How can a small protein grip a surface where greasy side chains, exposed loop backbone and charged groups lie side by side? Burying the nonpolar parts is favorable, but a polar group stripped of water generally needs a new partner. This is the problem that a site on a cyclase/dehydrase poses to a 70-residue minibinder.

The target sequence is: MTELKYEQGPSTEAEILVAAEPAAVWPLVCDINLPARFSTEFQGGDWLDGAAEPAAGCRFTGRNEHEAIGRWETVSTIVDFQRERLFAWVVGDPANPSAQWRFELSAGEGGTVLRQSVRLGPGPSGLTPAIRSMPEKEDRIIRRRLAELNRNMASTIEGIKALAEERG

The starting binder is: QSSAARADKDGDFDKDVVFDMYIQFHMFAYQNRGSGLSPLELLEAHLDVFGLTDRQRKNLRAELRKKMAQ

Modelled complex:
């Protein structure tokens, strides 16, 4: 196994086959509050700057909670938005974000493949001081956080699948 | 589940749980970096997040301070 380094942009992804057309899945993906129903960490968010529809450059808040990390807020910026295909955003400073997120839709057997992914960094995040404190444990620190994020991602896309298939 | 559910009957935490809580302490401190709190004040505020017994809190504080001193 390759040891993970924060500077290399370590990432994780989850995907699921949804027995529904992209047009049925997409509105769920674009609802920035829907993940709060399935993820234990994300609690909801609000569009900023009067945005009514998602588009590249639009920003939204995120309220986050973790029993051991506490509560924090994020501001995210959409960096790529392609209807029924791609919703990508970055967290924090767009020139040096703490995380990079994507939802992707593609054709699958009998429906739509829904993928969510996250790449850490390249800018500082809550992991940065932990890694600095224990540089010899960098790989373990990164893997444990990515696994935690992956579980929330899997739960989110499972929830989207269930909702999309109920409506089909 | 709360971190209290991971302590043994003597209020001692498994070393893997302590490692996780130390990482989580750094993430907590990062989220509160504008607070003006000292590292020890941040540690106490972090420990307040958990539903710990007095023994569990004492033991966890000692473990986390040990790691902070490295």
């Amino acid at each position: 196994m390759t040891e993970l380094k924060y500077e290399q942009g370590p990432s994780t992804e989850a995907e699921i086959l949804v027995a529904a057309e992209p047009a049925a899945v997409w509105p769920l993906v674009c609802d920035i509050n829907l993940p709060a129903r399935f993820s234990t960490e994300f609690q909801g968010g609000d569009w900023l700057d009067g945005a009514a529809e998602p588009a590249a450059g639009c920003r939204f808040t995120g309220r986050n909670e973790h029993e051991a990390i506490g509560r924090w807020e994020t501001v995210s910026t959409i960096v790529d938005f392609q209807r029924e295909r791609l919703f990508a955003w970055v967290v924090g400073d767009p020139a040096n974000p703490s995380a990079q997120w994507r939802f992707e839709l593609s054709a699958g057997e009998g429906g739509t493949v829904l993928r969510q992914s996250v790449r850490l960094g390249p800018g500082p995040s809550g992991l940065t001081p932990a890694i600095r404190s224990m540089p010899e444990k960098e790989d373990r620190i990164i893997r444990r956080r990515l696994a935690e994020l992956n579980r929330n991602m899997a739960s989110t896309i499972e929830g989207i699948k269930a909702l999309a298939e109920e409506r089909g | 589940q709360s971190s209290a559910a991971r302590a043994d009957k003597d209020g001692d935490f498994d070393k893997d749980v302590v490692f996780d809580m130390y990482i989580q302490f750094h993430m907590f401190a990062y989220q509160n970096r504008g607070s003006g709190l000292s590292p020890l004040e941040l540690l106490e505020a972090h420990l307040d997040v958990f539903g710990l017994t007095d023994r569990q809190r004492k033991n966890l504080r000692a473990e986390l301070r040990k790691k902070m001193a490295q």

All structures and binding outcomes here are computed, not measured. The binder's first helix lies across the target's Ile69, Met134 and Ile141, alongside the charged Arg140 and Arg144, while its second helix meets target Ala68. Each round makes one or more swaps in the template, meaning the best design so far.

What happens if we change binder aspartate 16 to tryptophan and phenylalanine 19 to glutamine? Predicted affinity decreases sharply. In the template's first helix, Asp16 forms a salt bridge with target Arg140, and Phe19 lies against target Met134, Lys137 and Arg140. The variant cannot be placed reliably on the target. Losing both a charge pair and an aromatic surface is a plausible cause, though we cannot divide the blame.

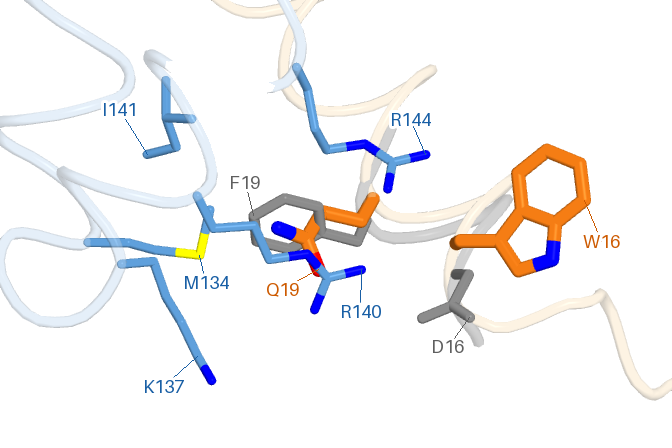
Aspartate 16 to tryptophan and phenylalanine 19 to glutamine are laid onto the template's pose, with old side chains gray, new ones orange, and target residues, including Met134, Lys137 and Arg140, blue. Here and below, any dashes link polar atoms that lie close in one sampled model; a bond that most other predictions lack is treated as absent in the text.

How about glutamine 24 to tyrosine, further along that helix? The variant is a better predicted binder and becomes the template. Gln24 rests on target Ala68 and Ile69. Tyrosine keeps those contacts, reaches target His66, Arg144 and Glu148, and hydrogen bonds to the latter pair. A ring tipped with a hydroxyl probably suits this border between nonpolar and charged surface. Nearby, binder Ile23 loses contact with target Ala130.

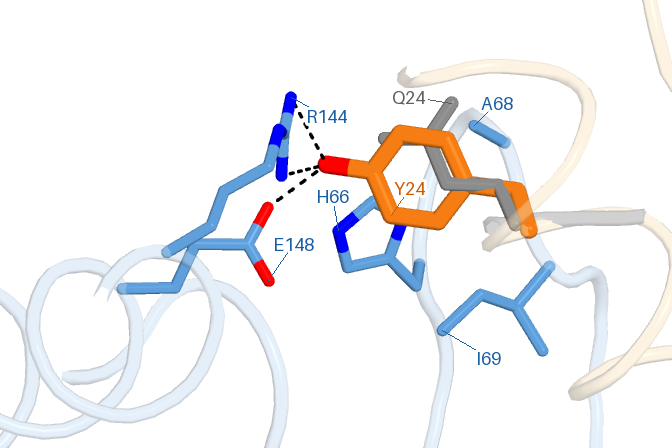
Glutamine 24 to tyrosine is shown with target His66, Ala68, Ile69, Arg144 and Glu148.

Next door, what comes of changing isoleucine 23 to valine? Predicted affinity increases, and Val23 is carried forward. Both side chains sit against target Ile141, so the contacts do not explain the gain. Perhaps a side chain shorter by one carbon fits more comfortably.

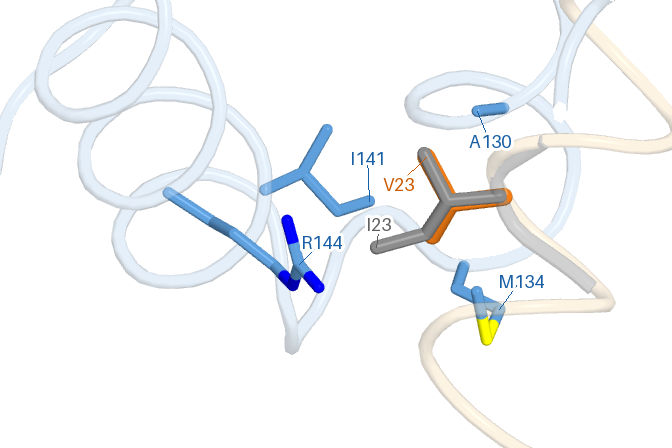
Isoleucine 23 to valine is shown with target Ala130, Met134, Ile141 and Arg144.

What if we change glutamine 1 to lysine and aspartate 20 to tryptophan? Predicted affinity is about the same, so the template stays. At the binder's tip, Gln1 only grazes target Glu67, and lysine finds no lasting partner. In the first helix, Trp20 gives up aspartate's salt bridge to target Arg144 but spreads over Arg140, Ile141 and Arg144. The broader packing may repay the lost charge pair.

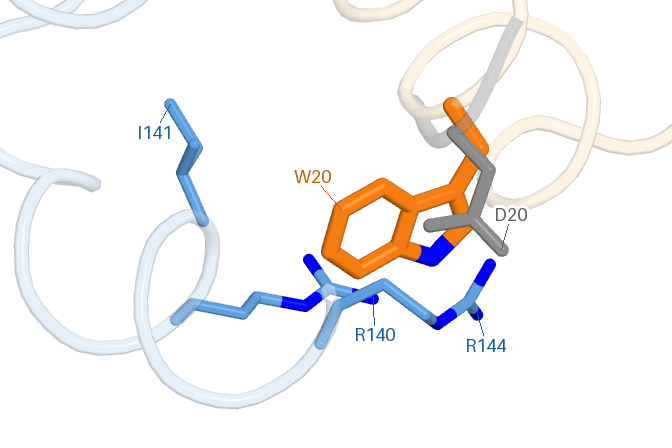
Aspartate 20 to tryptophan is shown with target Arg140, Ile141 and Arg144.

How does glutamine 31 to isoleucine fare, late in the first helix? Predicted binding hardly moves, and the swap is dropped. Gln31 leans on target Trp72. Isoleucine touches both Trp72 and Ile69, but binder Phe28 loses its own contact with that Ile69, so one contact may simply replace another.

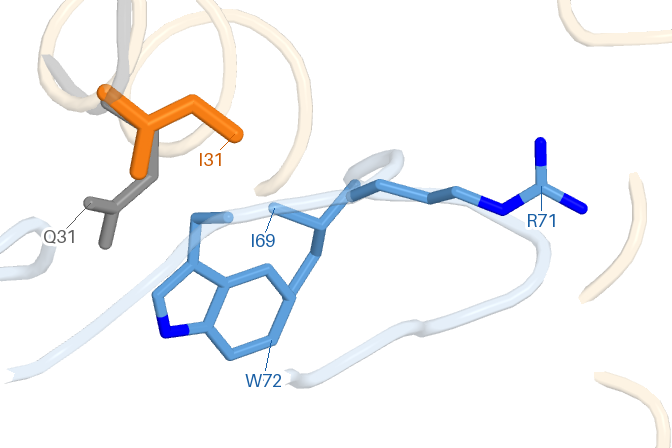
Glutamine 31 to isoleucine is shown with target Ile69, Arg71 and Trp72.

What would you expect from histidine 26 to glutamine? This is an equally good predicted binder, more or less, and the template keeps histidine. From the first helix, His26 covers target Pro129, Ala130 and Ser133. Glutamine lets go of Ser133, while binder Tyr22 gains packing there, which may compensate.

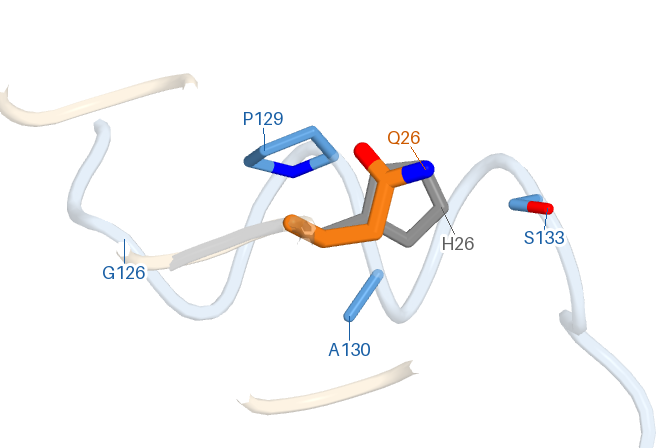
Histidine 26 to glutamine is shown with target Gly126, Pro129, Ala130 and Ser133.

And arginine 6 to leucine, in the binder's opening loop? Predicted affinity holds steady, and Arg6 stays. Neither residue keeps a consistent hold on the target, which probably explains why removing the charge matters so little.

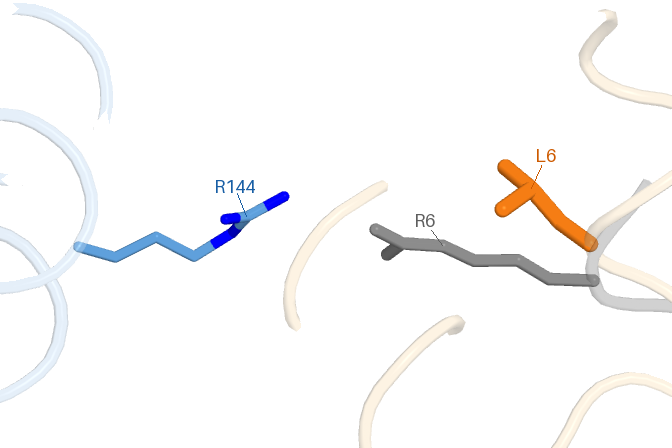
Arginine 6 to leucine is shown with target Arg144.

What follows from changing tyrosine 24 to proline? We get a far poorer predicted binder and keep the template. Proline still touches target Ala68 and Ile69, but loses His66 and the hydrogen bonds to Arg144 and Glu148. It also lacks the backbone amide hydrogen that a helix uses, so it probably distorts the main binding helix. Contacts gained elsewhere, including a salt bridge from binder Asp20 to target Arg140, do not rescue it.

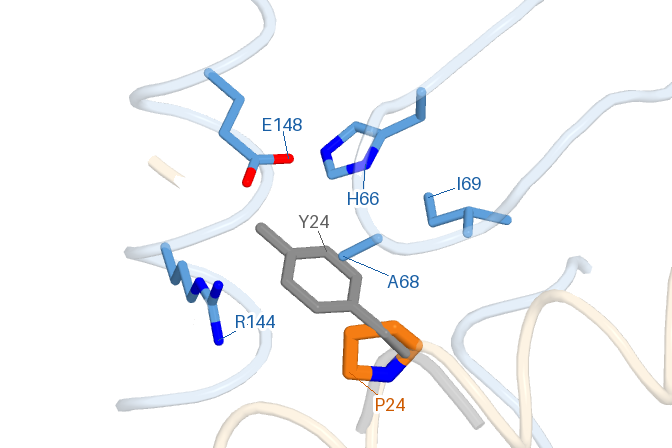
Tyrosine 24 to proline is shown with target His66, Ala68, Ile69, Arg144 and Glu148.

Where does serine 3 to methionine, together with phenylalanine 50 to leucine, take us? Predicted affinity increases, and both swaps enter the template. Loop residue 3 brushes target Glu67 before and after, and residue 50, in the second helix, stays against target Ala68. These unchanged partners offer no explanation, and neither swap can claim the gain alone.

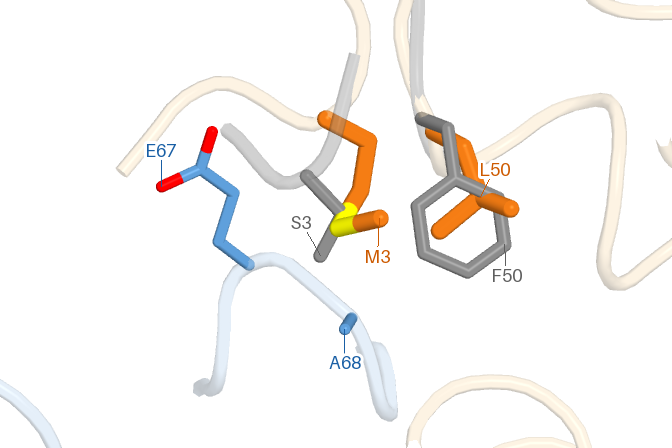
Serine 3 to methionine and phenylalanine 50 to leucine are shown with target Glu67 and Ala68.

What, then, of leucine 50 to isoleucine? There is no appreciable change in predicted affinity, and leucine remains. Leu50 sits against target Ala68, whereas its isomer, branched closer to the backbone, only skims Glu67 and Ala68. Close packing here seems to contribute little.

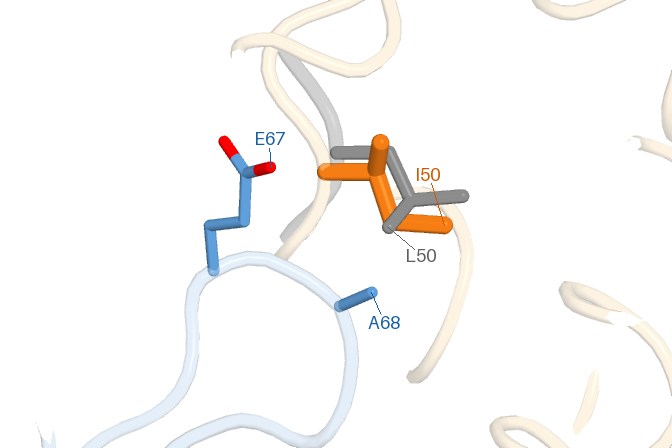
Leucine 50 to isoleucine is shown with target Glu67 and Ala68.

How does the first helix take histidine 26 to methionine with tyrosine 30 to asparagine? The result is a poorer predicted binder and is set aside. Tyr30 lies along target Ser125, Gly126 and Pro129 and hydrogen bonds to the backbone of Pro124. The shorter asparagine reaches only Pro129, while Met26 keeps target Pro129 and Ala130 but loses Ser133. Uncovering the target loop is a likely cost, although either swap could contribute.

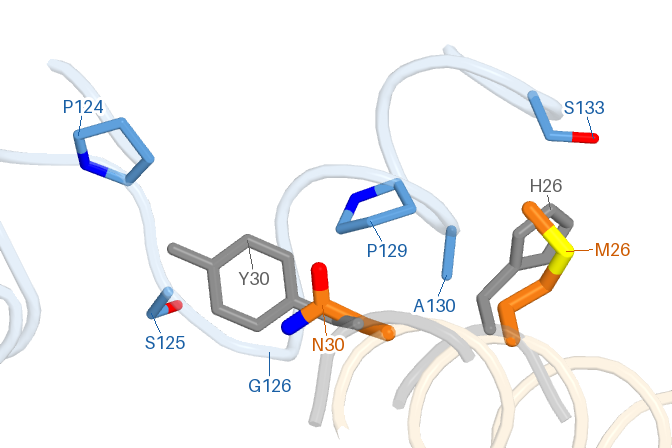
Histidine 26 to methionine and tyrosine 30 to asparagine are shown with target Pro124, Ser125, Gly126, Pro129, Ala130 and Ser133.

Back in the opening loop, what does serine 2 to asparagine do? It leaves predicted affinity much as it was, and is not kept. Ser2 has a backbone hydrogen bond with target Glu67, which Asn2 merely brushes. A bond so near a chain end may be worth little.

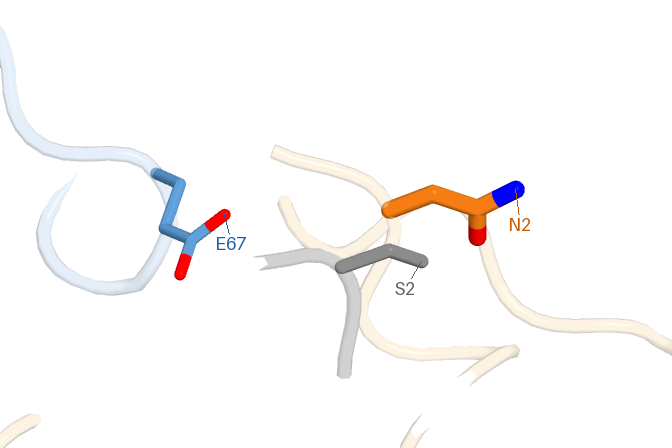
Serine 2 to asparagine is shown with target Glu67.

What if serine 2 to threonine is paired with tyrosine 30 to leucine? Predicted affinity decreases, so the template stands. Thr2 loses the bond with target Glu67. Leu30 cannot offer tyrosine's hydrogen bond to target Pro124, leaves Pro129, and scarcely reaches Ser125 and Gly126, though binder Val23 picks up target Ala130. Since the previous round loses the Glu67 bond harmlessly, suspicion falls on position 30, without proof.

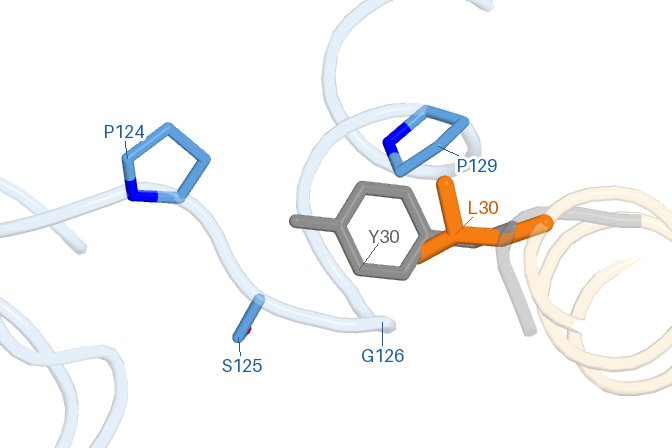
Tyrosine 30 to leucine is shown with target Pro124, Ser125, Gly126 and Pro129.

How about aspartate 14 to serine with glutamine 31 to isoleucine? Predicted binding stays level, and neither swap is retained. Loop residue 14 has no steady target partner in either form, and residue 31 stays on target Trp72. Binder His26 gains a hydrogen bond to target Ser133 as binder Tyr30 loses its bond to target Pro124, possibly an even trade.

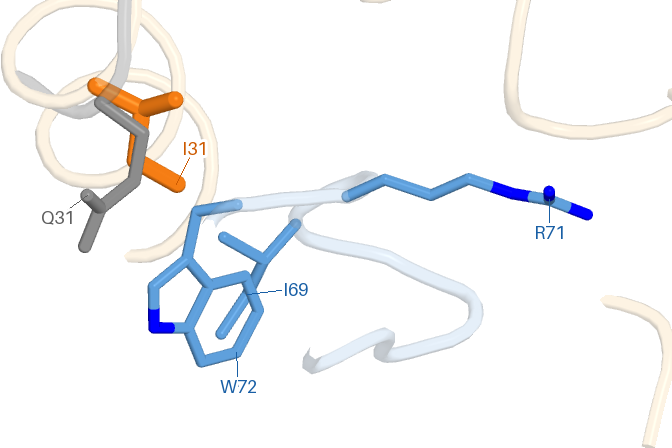
Glutamine 31 to isoleucine, from the paired swaps, is shown with target Ile69, Arg71 and Trp72.

And glutamine 31 to isoleucine alone, on the present template? It is a comparable predicted binder, so Gln31 stays. Contact with target Trp72 persists and the same hydrogen bonds are exchanged, which suggests that the swap at position 14 has little effect.

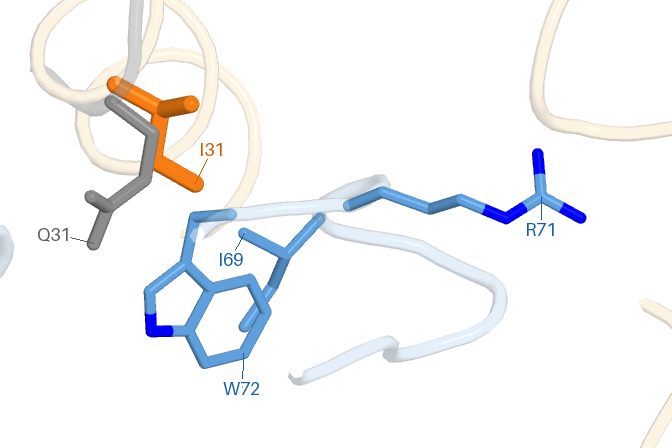
Glutamine 31 to isoleucine, made alone, is shown with target Ile69, Arg71 and Trp72.

What do you predict for tyrosine 24 to alanine with methionine 27 to valine? Predicted affinity is roughly unchanged, and the template is kept. Ala24 retains only target Ala68, while Val27, a helical turn away, holds target Ile69 and Gly126 but loses Leu127 and Arg145. Binder Tyr30 also loses its bond to target Pro124. In return, binder Met3 packs against target Glu67, binder Arg6 forms a salt bridge with that glutamate, and binder His26 bonds to target Ser133. These gains may offset the losses; in this combination, at least, Tyr24 is dispensable.

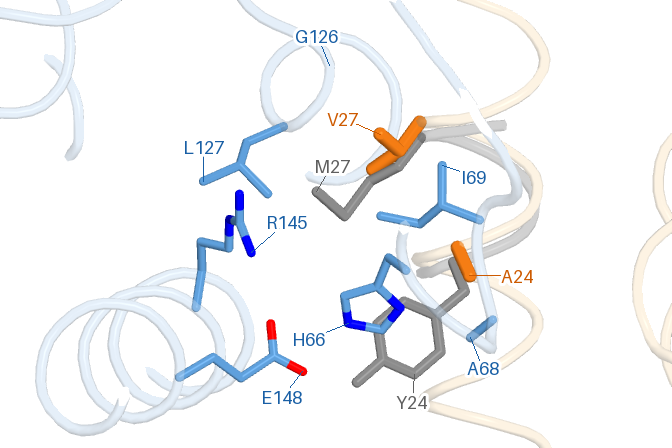
Tyrosine 24 to alanine and methionine 27 to valine are shown with target His66, Ala68, Ile69, Gly126, Leu127, Arg145 and Glu148.

What is the effect of tyrosine 22 to arginine with valine 23 to serine? Predicted affinity decreases steeply, and both swaps are discarded. Arg22 keeps target Met134 but loses tyrosine's hydrogen bond to Ser133. Ser23 only grazes target Ala130, Met134 and Ile141, where valine packs against Ile141. Binder Met27 loses target Arg145 and binder Tyr30 its bond to target Pro124, and new polar contacts with target Arg140 and Ser133 do not make up the difference. Placing charged and polar groups against a greasy patch is probably costly, but the swaps are not tested apart.

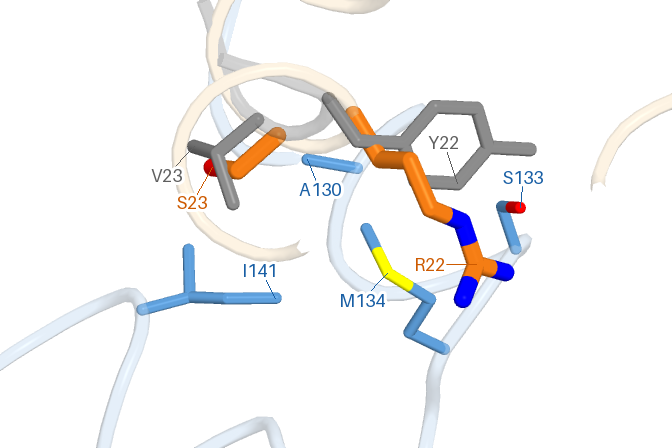
Tyrosine 22 to arginine and valine 23 to serine are shown with target Ala130, Ser133, Met134 and Ile141.

The best design overall is therefore the template carrying Met3, Val23, Tyr24 and Leu50. It is a far better predicted binder than the start, with a confidently modelled interface.

Its sequence is: QSMAARADKDGDFDKDVVFDMYVYFHMFAYQNRGSGLSPLELLEAHLDVLGLTDRQRKNLRAELRKKMAQ

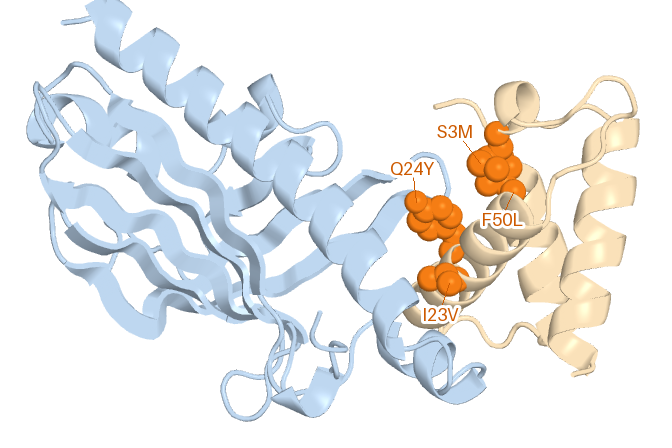
The final complex is shown with the target pale blue, the binder pale orange, and side chains that differ from the start as orange spheres.

So what does this target want? The predictions favor a helix with a nonpolar center and polar groups at its margins. Binder Phe19, Val23 and Met27 cover the surface around target Met134, Ile141 and Ile69, with valine preferred to isoleucine at position 23. Acidic side chains at binder positions 16 and 20 pair with target Arg140 and Arg144, although tryptophan appears tolerated at 20. Binder tyrosines at 22, 24 and 30 combine packing with hydrogen bonds. Tyrosine beats glutamine at 24, and at 30 the ring's coverage seems to matter more than its hydrogen bond.

The predictions are more permissive at binder positions 26 and 31 and in the opening loop, and accept either leucine or isoleucine at 50. They argue against proline within the binding helix and, on the evidence of paired swaps, against shrinking Tyr30, giving up Asp16 and Phe19 together, or putting charged and small polar side chains at 22 and 23.